# Changing a nanobody against mouse Ttpal

The target is mouse alpha-tocopherol transfer protein-like (Ttpal): MSEESDSLRTSPSVASLSENELPLPPPDPPGYVCSLTEDLVTKAREELQEKPEWRLRDVQALRDMVRKEYPYLSTSLDDAFLLRFLRARKFDYDRALQLLVNYHGCRRSWPEVFSNLRPSALKDVLNSGFLTVLPHTDPRGCHVLCIRPDRWIPSNYPITENIRAVYLTLEKLIQSEETQVNGIVILADYKGVSLSKASHFGPFIAKKVIGILQDGFPIRIKAVHIVNEPRIFKGIFAIIKPFLKEKIANRFFLHGSDLNSLHTNLPRNILPKEYGGTAGELDTASWNAVLLASEEDFVKEFCQPMPACDNLLGQPLLPEGLISDAQCDDSMRAMKSQLYSCY

The starting binder is a 121-residue nanobody: QVQLQESGGGLVQPGGSLRLSCAASGFTFSSYEMSWVRQAPGEGREWVSSISSSGSTIYYADSVKGRFTIARDNVKNTLYLLMDSLKSDDTAVYYCARGYDEESYYGMDVWGQGTQVTVSS

Folding the sequences together gives this model.
Amino acid sequence: MSEESDSLRTSPSVASLSENELPLPPPDPPGYVCSLTEDLVTKAREELQEKPEWRLRDVQALRDMVRKEYPYLSTSLDDAFLLRFLRARKFDYDRALQLLVNYHGCRRSWPEVFSNLRPSALKDVLNSGFLTVLPHTDPRGCHVLCIRPDRWIPSNYPITENIRAVYLTLEKLIQSEETQVNGIVILADYKGVSLSKASHFGPFIAKKVIGILQDGFPIRIKAVHIVNEPRIFKGIFAIIKPFLKEKIANRFFLHGSDLNSLHTNLPRNILPKEYGGTAGELDTASWNAVLLASEEDFVKEFCQPMPACDNLLGQPLLPEGLISDAQCDDSMRAMKSQLYSCY
Amino acid sequence: QVQLQESGGGLVQPGGSLRLSCAASGFTFSSYEMSWVRQAPGEGREWVSSISSSGSTIYYADSVKGRFTIARDNVKNTLYLLMDSLKSDDTAVYYCARGYDEESYYGMDVWGQGTQVTVSS
């Protein structure tokens, strides 16, 4: 029986003195400032098993697990950062830890996507209008991430730039506590997608992208609405479906050209005219401005030099690639560790 | 057999009130988010309100906020919509719908037959 005479056995309340805001580091030495409304606190309790009275204890438990099991992992241990992973895994400590490890592993394992990840590096994809976030949340408070593959011209930039823009956007969205609790919705407009464009979504790329969204990023995707999909979409979906967890696969809704079907899920008052809505014309400039205004934050957080080498034992500090919620795939991890050994 | 059966519709004057009921059978009602969706003549379907499986989280469309109240009785497996201050714009067929997954899903996979609400002077 360990008696941490943590000298005063101080209550969690000493660790969190204000719950009004999620401050930039370090606004308070004790850490987390909650910005959730009362309704969102209730939602977090019911859907995520987040109990305000135990929140800081749960964050401390995750922090202790990181220090014990991954002592060489270069990661933030701030309350607000760790809380994202707890929320994404419904306060299951083991699954939250695995998600945190995967989050960093993905960044190391795919430098083509994650190197120099900042808004100013992505102006071609941002200016194309391939991706935006709609200005209105849905009735459940979810941001709607709108993706338009027909705006991508493969000769202008490679598919990895689209993936970079998605990850950049997700990083911005998860800074919001409301988004951590509510999740996001994806609206994907497949109008005009050709076989030429579809050939870029091979199984290898699909596996990496799907794996990151499911097991390597602390965000809750509540639904994926597909509209205007061409006949070849069944083939595209068949390529990605083997990599989807059953729960995620059941969140794909194919509406075709039937906007009435879409509108039972996304009300017209939050949709632009292009999707039969009443919220005006689709606006991509506003979200681009939000991202560009965050340039310095992205450079500070994601564009810093990595430590020289993390191979103290001749192997990567982190498992290579994505790890399922259960355990690492030992064969996949071993193969990928040869690719990341010694930086 | 999974079923949803709405009742309680009818003709009412503007400013009047109605209570809609939806009887659920063939599934564990208390495990699902439930919704009301309406369809006015010549219009597409419009989402009205949703309630979480426990009843603790409730959402309303802006067009009905403050006038409509959704409730559920998990003992009787019944969903309710209490409609007050009715307007002619509320004239529609009202459908009860079951959500697919209470935490993570927008989709509605089971629908009732609908009940007609008519608001006219």
């Amino acid at each position: 029986m360990s008696e941490e005479s943590d000298s005063l056995r101080t209550s969690p309340s000493v660790a969190s003195l204000s719950e009004n805001e999620l401050p930039l580091p370090p606004p308070d030495p004790p850490g987390y400032v909650c910005s959730l409304t009362e309704d969102l606190v209730t939602k977090a309790r019911e859907e995520l098993q987040e109990k305000p009275e135990w929140r800081l204890r749960d964050v401390q438990a995750l922090r202790d697990m990181v220090r014990k099991e991954y002592p060489y992992l270069s990661t933030s241990l701030d309350d607000a950062f760790l809380l994202r992973f707890l929320r994404a895994r419904k306060f299951d400590y083991d699954r939250a830890l695995q998600l945190l490890v995967n989050y960093h592993g993905c960044r190391r394992s795919w430098p083509e996507v994650f190197s120099n990840l900042r808004p100013s590096a992505l102006k071609d994809v941002l200016n194309s209008g391939f991706l935006t976030v709609l200005p209105h949340t849905d009735p459940r408070g979810c941001h709607v991430l709108c993706i338009r593959p027909d705006r991508w011209i493969p000769s202008n930039y490679p598919i990895t730039e689209n993936i970079r823009a998605v990850y950049l956007t997700l990083e911005k969205l998860i800074q919001s506590e409301e988004t951590q609790v509510n999740g996001i919705v994806i609206l994907a407009d497949y109008k005009g997608v050709s076989l030429s464009k579809a050939s870029h979504f091979g199984p290898f790329i699909a596996k990496k992208v799907i794996g990151i969204l499911q097991d390597g990023f602390p965000i809750r995707i509540k639904a994926v609405h597909i509209v205007n999909e061409p006949r070849i979409f069944k083939g595209i979906f068949a390529i990605i479906k083997p990599f989807l967890k059953e729960k995620i696969a059941n969140r794909f809704f194919l509406h075709g050209s039937d906007l009435n079907s879409l509108h039972t899920n996304l009300p017209r008052n939050i949709l632009p005219k292009e999707y039969g809505g009443t919220a005006g014309e689709l606006d991509t400039a506003s979200w681009n401005a939000v991202l560009l205004a965050s340039e310095e934050d992205f450079v500070k957080e994601f564009c810093q030099p990595m430590p020289a080498c993390d191979n103290l034992l001749g192997q990567p500090l982190l498992p290579e690639g994505l790890i399922s919620d259960a355990q690492c795939d030992d064969s996949m991890r071993a193969m990928k560790s040869q690719l990341y050994s010694c930086y | 057999q999974v079923q949803l059966q709405e009742s309680g519709g009818g003709l009412v004057q503007p400013g009047g009130s109605l209570r809609l009921s939806c009887a659920a059978s063939g599934f564990t009602f208390s495990s699902y988010e439930m919704s009301w969706v309406r369809q006015a003549p010549g219009e597409g379907r419009e989402w009205v309100s949703s309630i979480s499986s426990s009843g603790s989280t409730i959402y309303y469309a802006d067009s009905v906020k403050g006038r409509f109240t959704i409730a559920r009785d998990n003992v009787k497996n019944t969903l309710y919509l209490l409609m007050d201050s009715l307007k002619s714009d509320d004239t529609a067929v009202y459908y009860c719908a079951r959500g697919y997954d209470e935490e993570s899903y927008y989709g509605m996979d089971v629908w009732g037959q609908g009940t007609q609400v008519t608001v006219s002077s």

The target site is rich in basic side chains. At the outset, binder Glu103 in CDR3 forms salt bridges with target Lys90 and Lys247, while binder Tyr106 rests against target Asp138, Arg140, Val185 and Ala223. CDR2 reaches target Lys43, Glu46 and Arg140, and the framework meets target Pro139 and Thr264. Numbering is sequential along each chain, not an antibody scheme.

All structures and binding effects here are computed, not measured. Each mutant is compared with its parent, the best design so far.

## p.Ser104Ile

Problem: Is p.Ser104Ile a gain-of-affinity substitution?

Solution: No, predicted affinity falls sharply. Ser104 in CDR3 only grazes target Lys222, yet with isoleucine the binder has no reliable placement. A bulky hydrophobic group may suit these charged surroundings poorly. The parent stays.

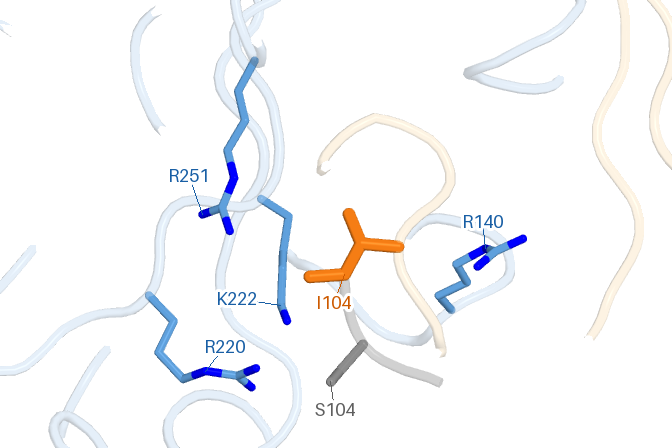
The p.Ser104Ile change, with the old side chain gray, the new one orange, and target Arg140, Arg220, Lys222 and Arg251 blue. These views use one predicted model apiece and draw its polar contacts as dashes; a bond that most other predictions lack is treated as absent in the text.

## p.Glu102Ser/p.Glu103Asp

Problem: Does p.Glu102Ser/p.Glu103Asp improve, impair or maintain binding?

Solution: It likely maintains binding, as modelled. CDR3 position 102 has no stable contact before or after. The shorter Asp103 preserves the salt bridges to target Lys90 and Lys247 and the backbone hydrogen bond to target Lys222. Neither change is kept.

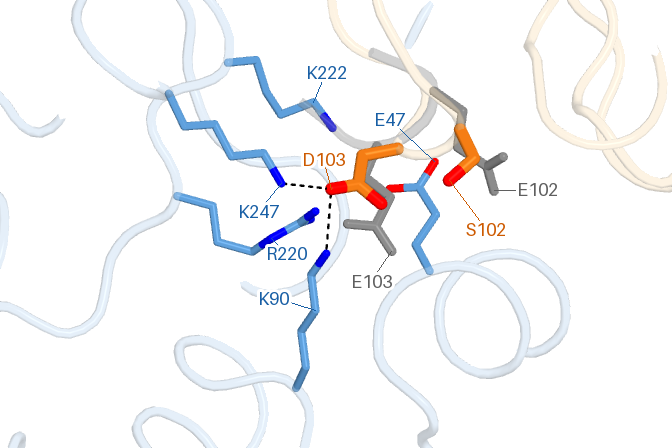
The p.Glu102Ser/p.Glu103Asp changes with target Lys90, Lys222 and Lys247.

## p.Glu102Ser

Problem: Does the mutant with p.Glu102Ser alone gain or lose affinity?

Solution: It gains predicted affinity and becomes the parent. Ser102 makes no lasting contact itself, but binder Ser104 now hydrogen-bonds to the backbone of target Lys222, so the loop may settle better. By inference, Asp103 offset this benefit in the previous mutant.

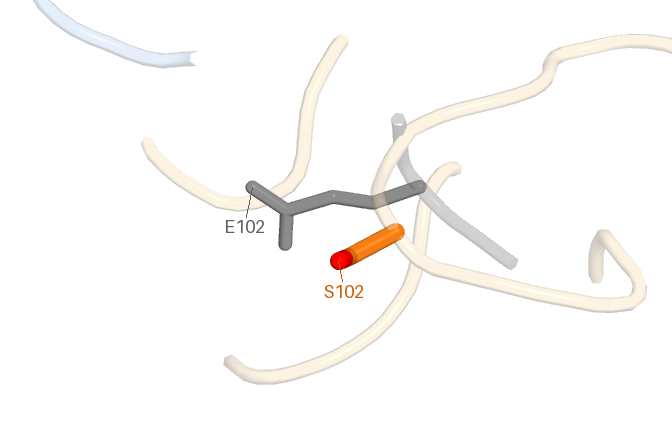
The p.Glu102Ser change, with no target residue near enough to draw.

## p.Ser102Glu/p.Glu103Ser/p.Ser104Asp

Problem: How would binding shift if the binder took on p.Ser102Glu/p.Glu103Ser/p.Ser104Asp?

Solution: It is predicted to weaken greatly, and no dependable complex emerges. In the parent, Glu103 pairs with target Lys90, Lys247 and Arg251, and Ser104 bonds to the backbone of target Lys222. Flanking acids apparently cannot replace the one at 103, though the changes are not tested separately. All are dropped.

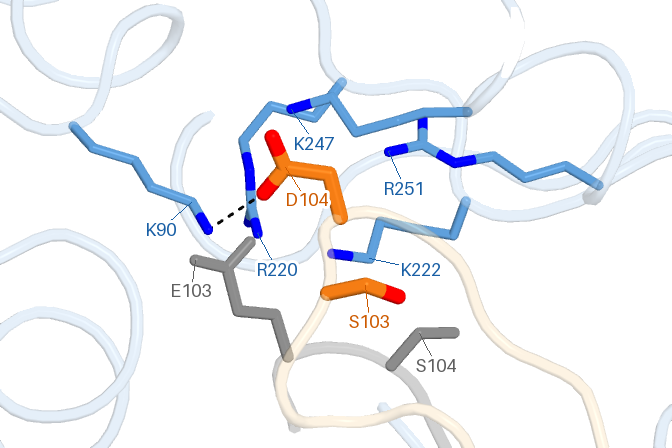
The p.Glu103Ser/p.Ser104Asp changes with target Lys90, Lys222, Lys247 and Arg251.

## p.Gly99Val/p.Ser102Glu

Problem: Does p.Gly99Val/p.Ser102Glu damage the interface?

Solution: Yes, predicted binding suffers badly. Neither CDR3 position holds the target in the parent, and the mutant cannot be placed with confidence. Besides the reversal of a helpful change at 102, valine may restrict a loop shape that glycine allows. The parent stands.

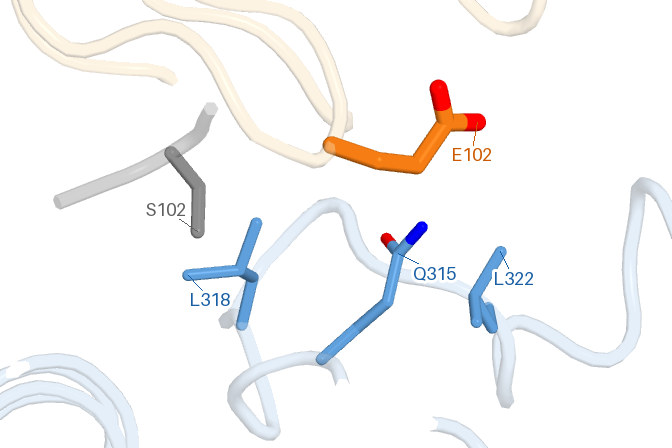
The p.Ser102Glu change with target Gln315, Leu318 and Leu322.

## p.Glu33Thr

Problem: What verdict would you give p.Glu33Thr?

Solution: Favourable; computed binding goes up, and the change is kept. Glu33 in CDR1 originally paired with target Arg140, but has no steady partner in this parent, nor does threonine. Binder Glu103 gains a salt bridge to target Arg220, while binder Ser50 and Ser104 lose their hydrogen bonds to the target. The benefit seems indirect.

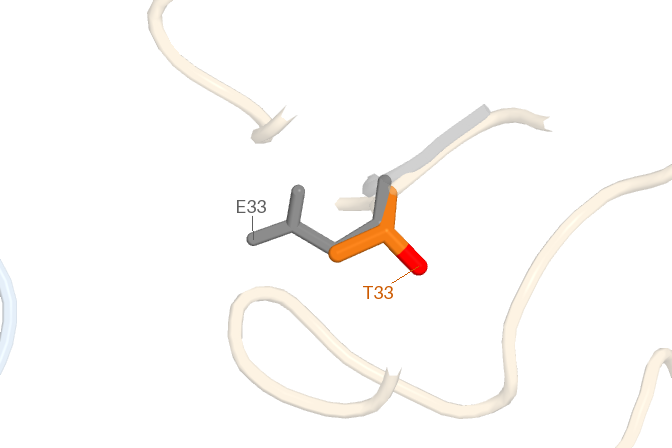
The p.Glu33Thr change, with no target residue in drawing range.

## p.Thr33Glu/p.Ser102Glu/p.Glu103Asp

Problem: Is p.Thr33Glu/p.Ser102Glu/p.Glu103Asp a gain-of-affinity combination?

Solution: No, it greatly reduces predicted affinity and is discarded. Binder Glu33 and Glu102 gain salt bridges to target Arg140 and Lys247, respectively. However, Asp103 keeps only target Lys90, losing Arg220 and Lys222, and binder Tyr105 and Gly107 lose backbone hydrogen bonds. New charge pairs apparently cannot compensate for a poorly seated CDR3.

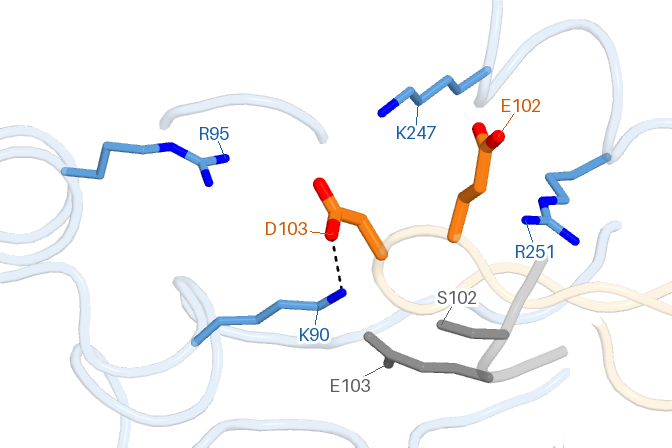
The p.Ser102Glu/p.Glu103Asp changes with target Lys90, Arg95, Lys247 and Arg251.

## p.Ser104Thr/p.Met108Tyr

Problem: Would you estimate that p.Ser104Thr/p.Met108Tyr improves, impairs or maintains binding?

Solution: It is expected to maintain binding. In CDR3, Thr104 hydrogen-bonds to the backbone of target Lys222, and Tyr108 lies against target Thr264, which methionine only brushed. CDR2 adds contacts with target Glu46, but binder Val37 leaves target Thr264. The exchange brings no clear gain, so the parent stays.

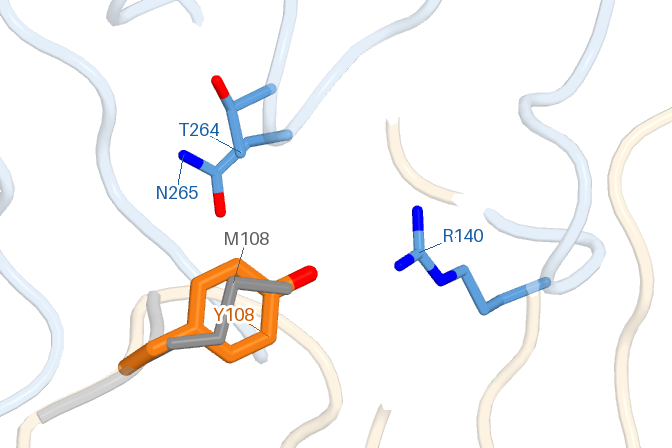
The p.Met108Tyr change with target Arg140, Thr264 and Asn265.

## p.Ser50Glu/p.Glu103Gln/p.Tyr105Asp

Problem: Does the p.Ser50Glu/p.Glu103Gln/p.Tyr105Asp mutant gain or lose affinity?

Solution: It loses much of its predicted affinity, finds no convincing pose and is set aside. Glutamine lacks the charge that paired Glu103 with target Lys90, Arg220 and Lys222. Asp105 removes a ring that lay against target Arg140, and Glu50 enlarges a CDR2 residue beside that same arginine. Any of these could contribute.

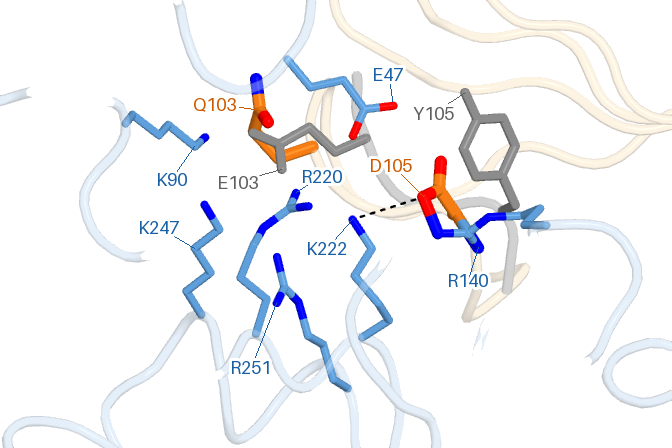
The p.Glu103Gln/p.Tyr105Asp changes with target Glu47, Lys90, Arg140, Arg220 and Lys222.

## p.Thr33Glu/p.Ser102Glu/p.Ser104Thr

Problem: How would binding shift with p.Thr33Glu/p.Ser102Glu/p.Ser104Thr?

Solution: Modelled binding weakens greatly, so the parent remains. None of the new side chains engages firmly. Binder Ser50 regains its hydrogen bond, but binder Val37, Trp47 and Tyr100 lose their packing against target Thr264, Arg140 and Phe253, respectively. The restored glutamates are plausible causes, since removing each helped earlier.

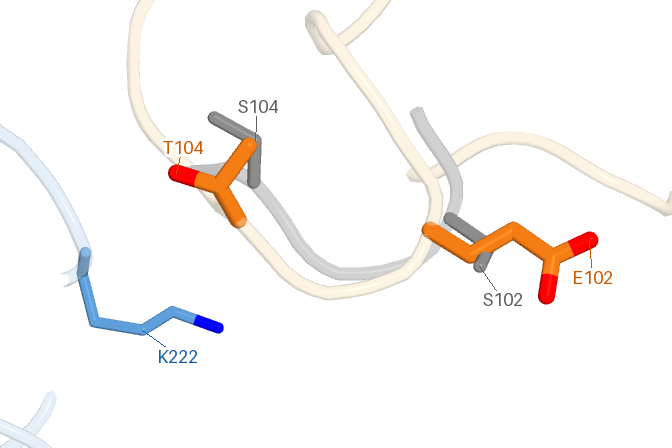
The p.Ser102Glu/p.Ser104Thr changes with target Lys222.

## p.Thr33Glu/p.Ser102Glu/p.Ser104Gly

Problem: Can you tell whether p.Thr33Glu/p.Ser102Glu/p.Ser104Gly damages the interface?

Solution: Yes, binding is predicted to suffer severely. These positions have no stable contacts in the parent, and the mutant's placement is too uncertain to read. The same glutamates fall under suspicion, and glycine may also loosen CDR3. Nothing carries forward.

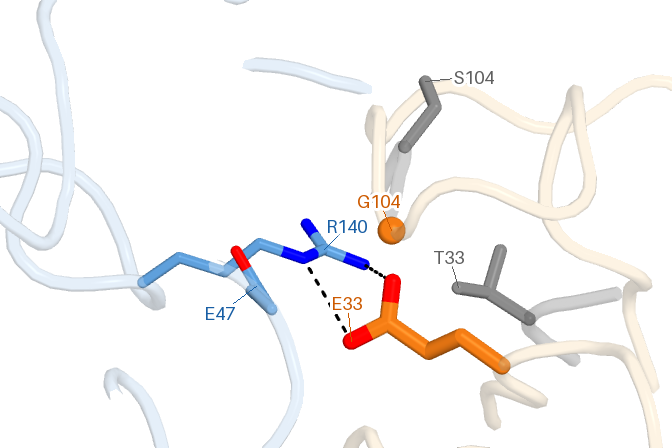
The p.Thr33Glu/p.Ser104Gly changes with target Glu47 and Arg140.

## p.Ser50Val/p.Ala61Val

Problem: What is your verdict on p.Ser50Val/p.Ala61Val?

Solution: Favourable; predicted binding rises, making this the parent. Val50 in CDR2 presses against target Arg140, which serine scarcely reached, and framework Val61 newly meets target Pro267. Binder Arg45 and Trp47 engage target Thr264 as binder Val37 leaves it, and binder Tyr105 meets target Glu47. The valines plausibly suit arginine's aliphatic stem and proline's ring, but neither can take sole credit.

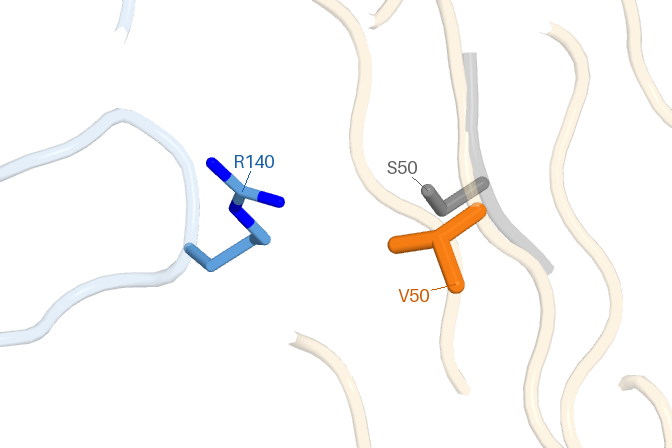
The p.Ser50Val change with target Arg140.

## p.Ser53Trp

Problem: Does p.Ser53Trp raise affinity?

Solution: No, predicted affinity is essentially unchanged. Neither side chain at this CDR2 position holds the target, so the extra bulk seems unused. Binder Thr57 and Asp101 gain contacts with target Lys43 and Arg251, respectively, while binder Trp47 loses target Pro267. Serine stays.

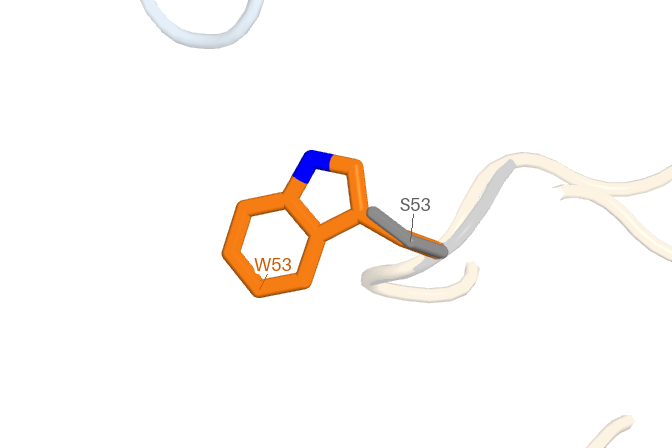
The p.Ser53Trp change, with no target residue close enough to show.

## p.Arg98Lys

Problem: Will p.Arg98Lys improve, impair or maintain binding?

Solution: It likely maintains binding, by prediction. The change preserves positive charge at the base of CDR3, where neither residue steadily touches the target. Binder Asp101 pairs with target Arg251, and binder Ser104 bonds to target Lys222, without evident benefit. Arginine is retained.

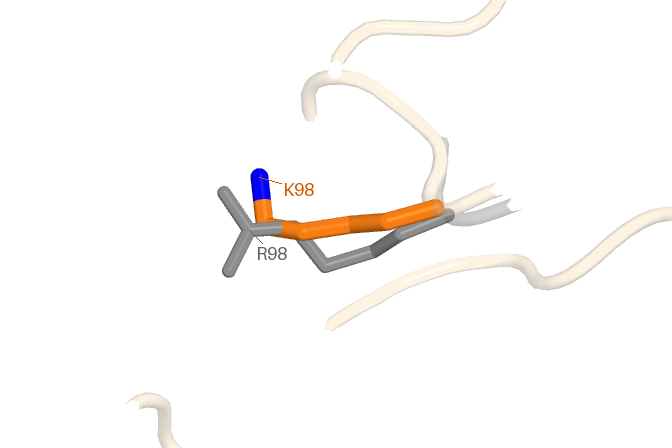
The p.Arg98Lys change, with no target residue near enough to draw.

## p.Val110Tyr

Problem: Does the p.Val110Tyr mutant gain or lose affinity?

Solution: Neither; computed affinity is about the same. This CDR3 position lacks a steady partner either way. Elsewhere, binder Thr57, Tyr59 and Asp101 gain contacts, while binder Tyr105 stops packing against target Arg140. The change is not adopted.

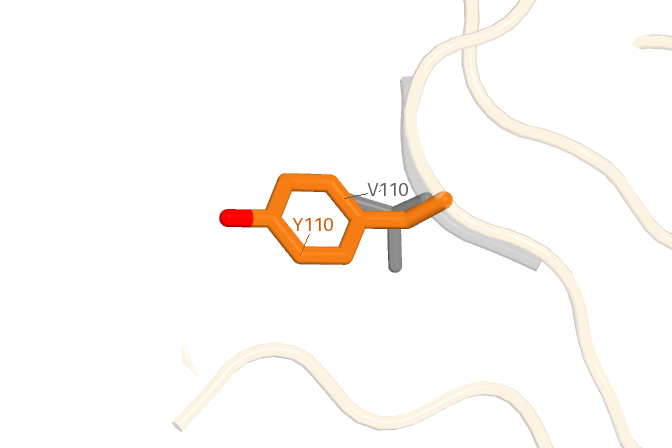
The p.Val110Tyr change, with no target residue in drawing range.

## p.Ser56Ile

Problem: How would binding respond to p.Ser56Ile?

Solution: It is predicted to weaken, so serine stays. Ser56 in CDR2 hydrogen-bonds to target Glu46, whereas isoleucine can only lean against it, probably a poor trade beside a carboxylate. Binder Trp47 and Val50 also lose packing with target Pro267 and Arg140, although binder Tyr100 gains target Asn250.

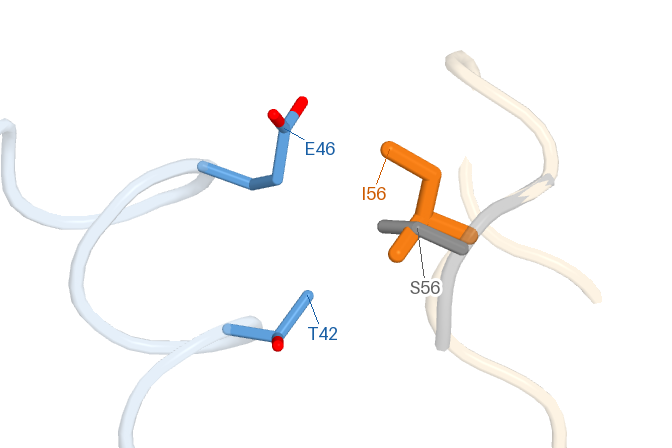
The p.Ser56Ile change with target Thr42 and Glu46.

## p.Met108Tyr

Problem: Does p.Met108Tyr on its own damage the interface?

Solution: No, it slightly benefits predicted binding and is kept. Methionine only skims target Thr264 and Asn265. Tyrosine rests on that threonine and hydrogen-bonds to its backbone, which may explain the gain. Its earlier, neutral appearance involved both Thr104 and a different parent.

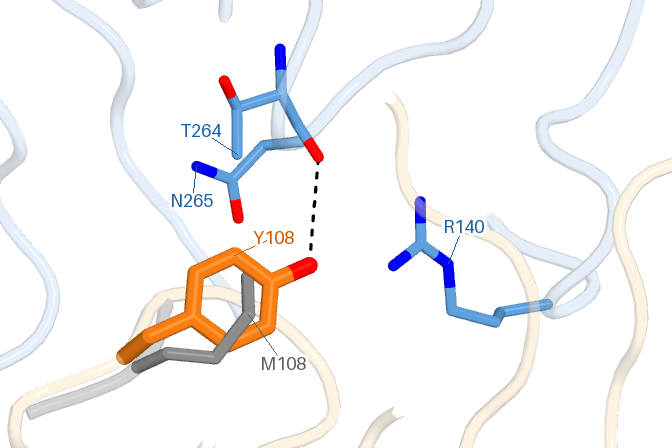
The p.Met108Tyr change beside target Arg140, Thr264 and Asn265.

## p.Ser52Tyr/p.Thr57Trp/p.Gly107Leu

Problem: How would you judge p.Ser52Tyr/p.Thr57Trp/p.Gly107Leu?

Solution: Unfavourable; predicted binding drops steeply, with no trustworthy pose. In the parent, CDR2 Ser52 and Thr57 lie by target Glu46 and Lys43, and the backbone of CDR3 Gly107 bonds to target Asn265. Larger side chains may crowd these close approaches, though no single culprit is isolated. The parent is retained.

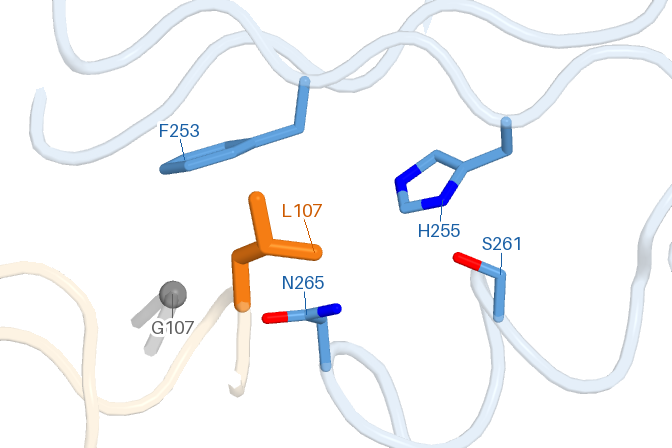
The p.Gly107Leu change with target Phe253, His255, Ser261 and Asn265.

## What the target wants from a binder

The best design overall is: QVQLQESGGGLVQPGGSLRLSCAASGFTFSSYTMSWVRQAPGEGREWVSVISSSGSTIYYVDSVKGRFTIARDNVKNTLYLLMDSLKSDDTAVYYCARGYDSESYYGYDVWGQGTQVTVSS

It carries p.Glu33Thr/p.Ser50Val/p.Ala61Val/p.Glu102Ser/p.Met108Tyr, has a confidently modelled interface, and is predicted to bind far better than the starting nanobody.

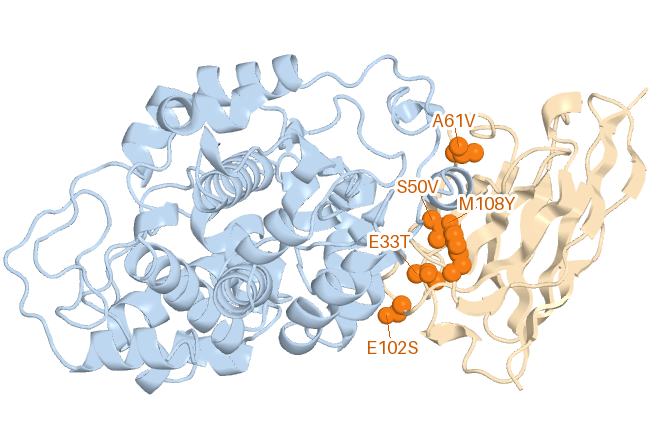
The final complex, with the target pale blue, the binder pale orange and side chains that differ from the start as orange spheres.

The predictions favour a CDR3 with a precisely placed acid among aromatic rings. Binder Glu103 reaches target Lys90, Arg220 and Lys247. Binder Tyr105 and Tyr106 lie against target Arg140 and its surroundings, while binder Tyr100 and Tyr108 cover target Phe253 and Thr264.

Outside CDR3, they favour small hydrogen-bond donors at binder positions 54 and 56, facing target Glu46, and valines at 50 and 61, tested together, against target Arg140 and Pro267. Binder Tyr59 bonds to target Lys43, and the framework's Arg45, Trp47 and Trp111 gather around target Thr264.

Although the site is basic, more acid is not automatically better: small neutral residues are preferred at binder positions 33 and 102. The predictions also discourage isoleucine at 56 or 104 and, on the evidence of combined changes only, removing the charge at 103 or enlarging the glycines at 99 and 107.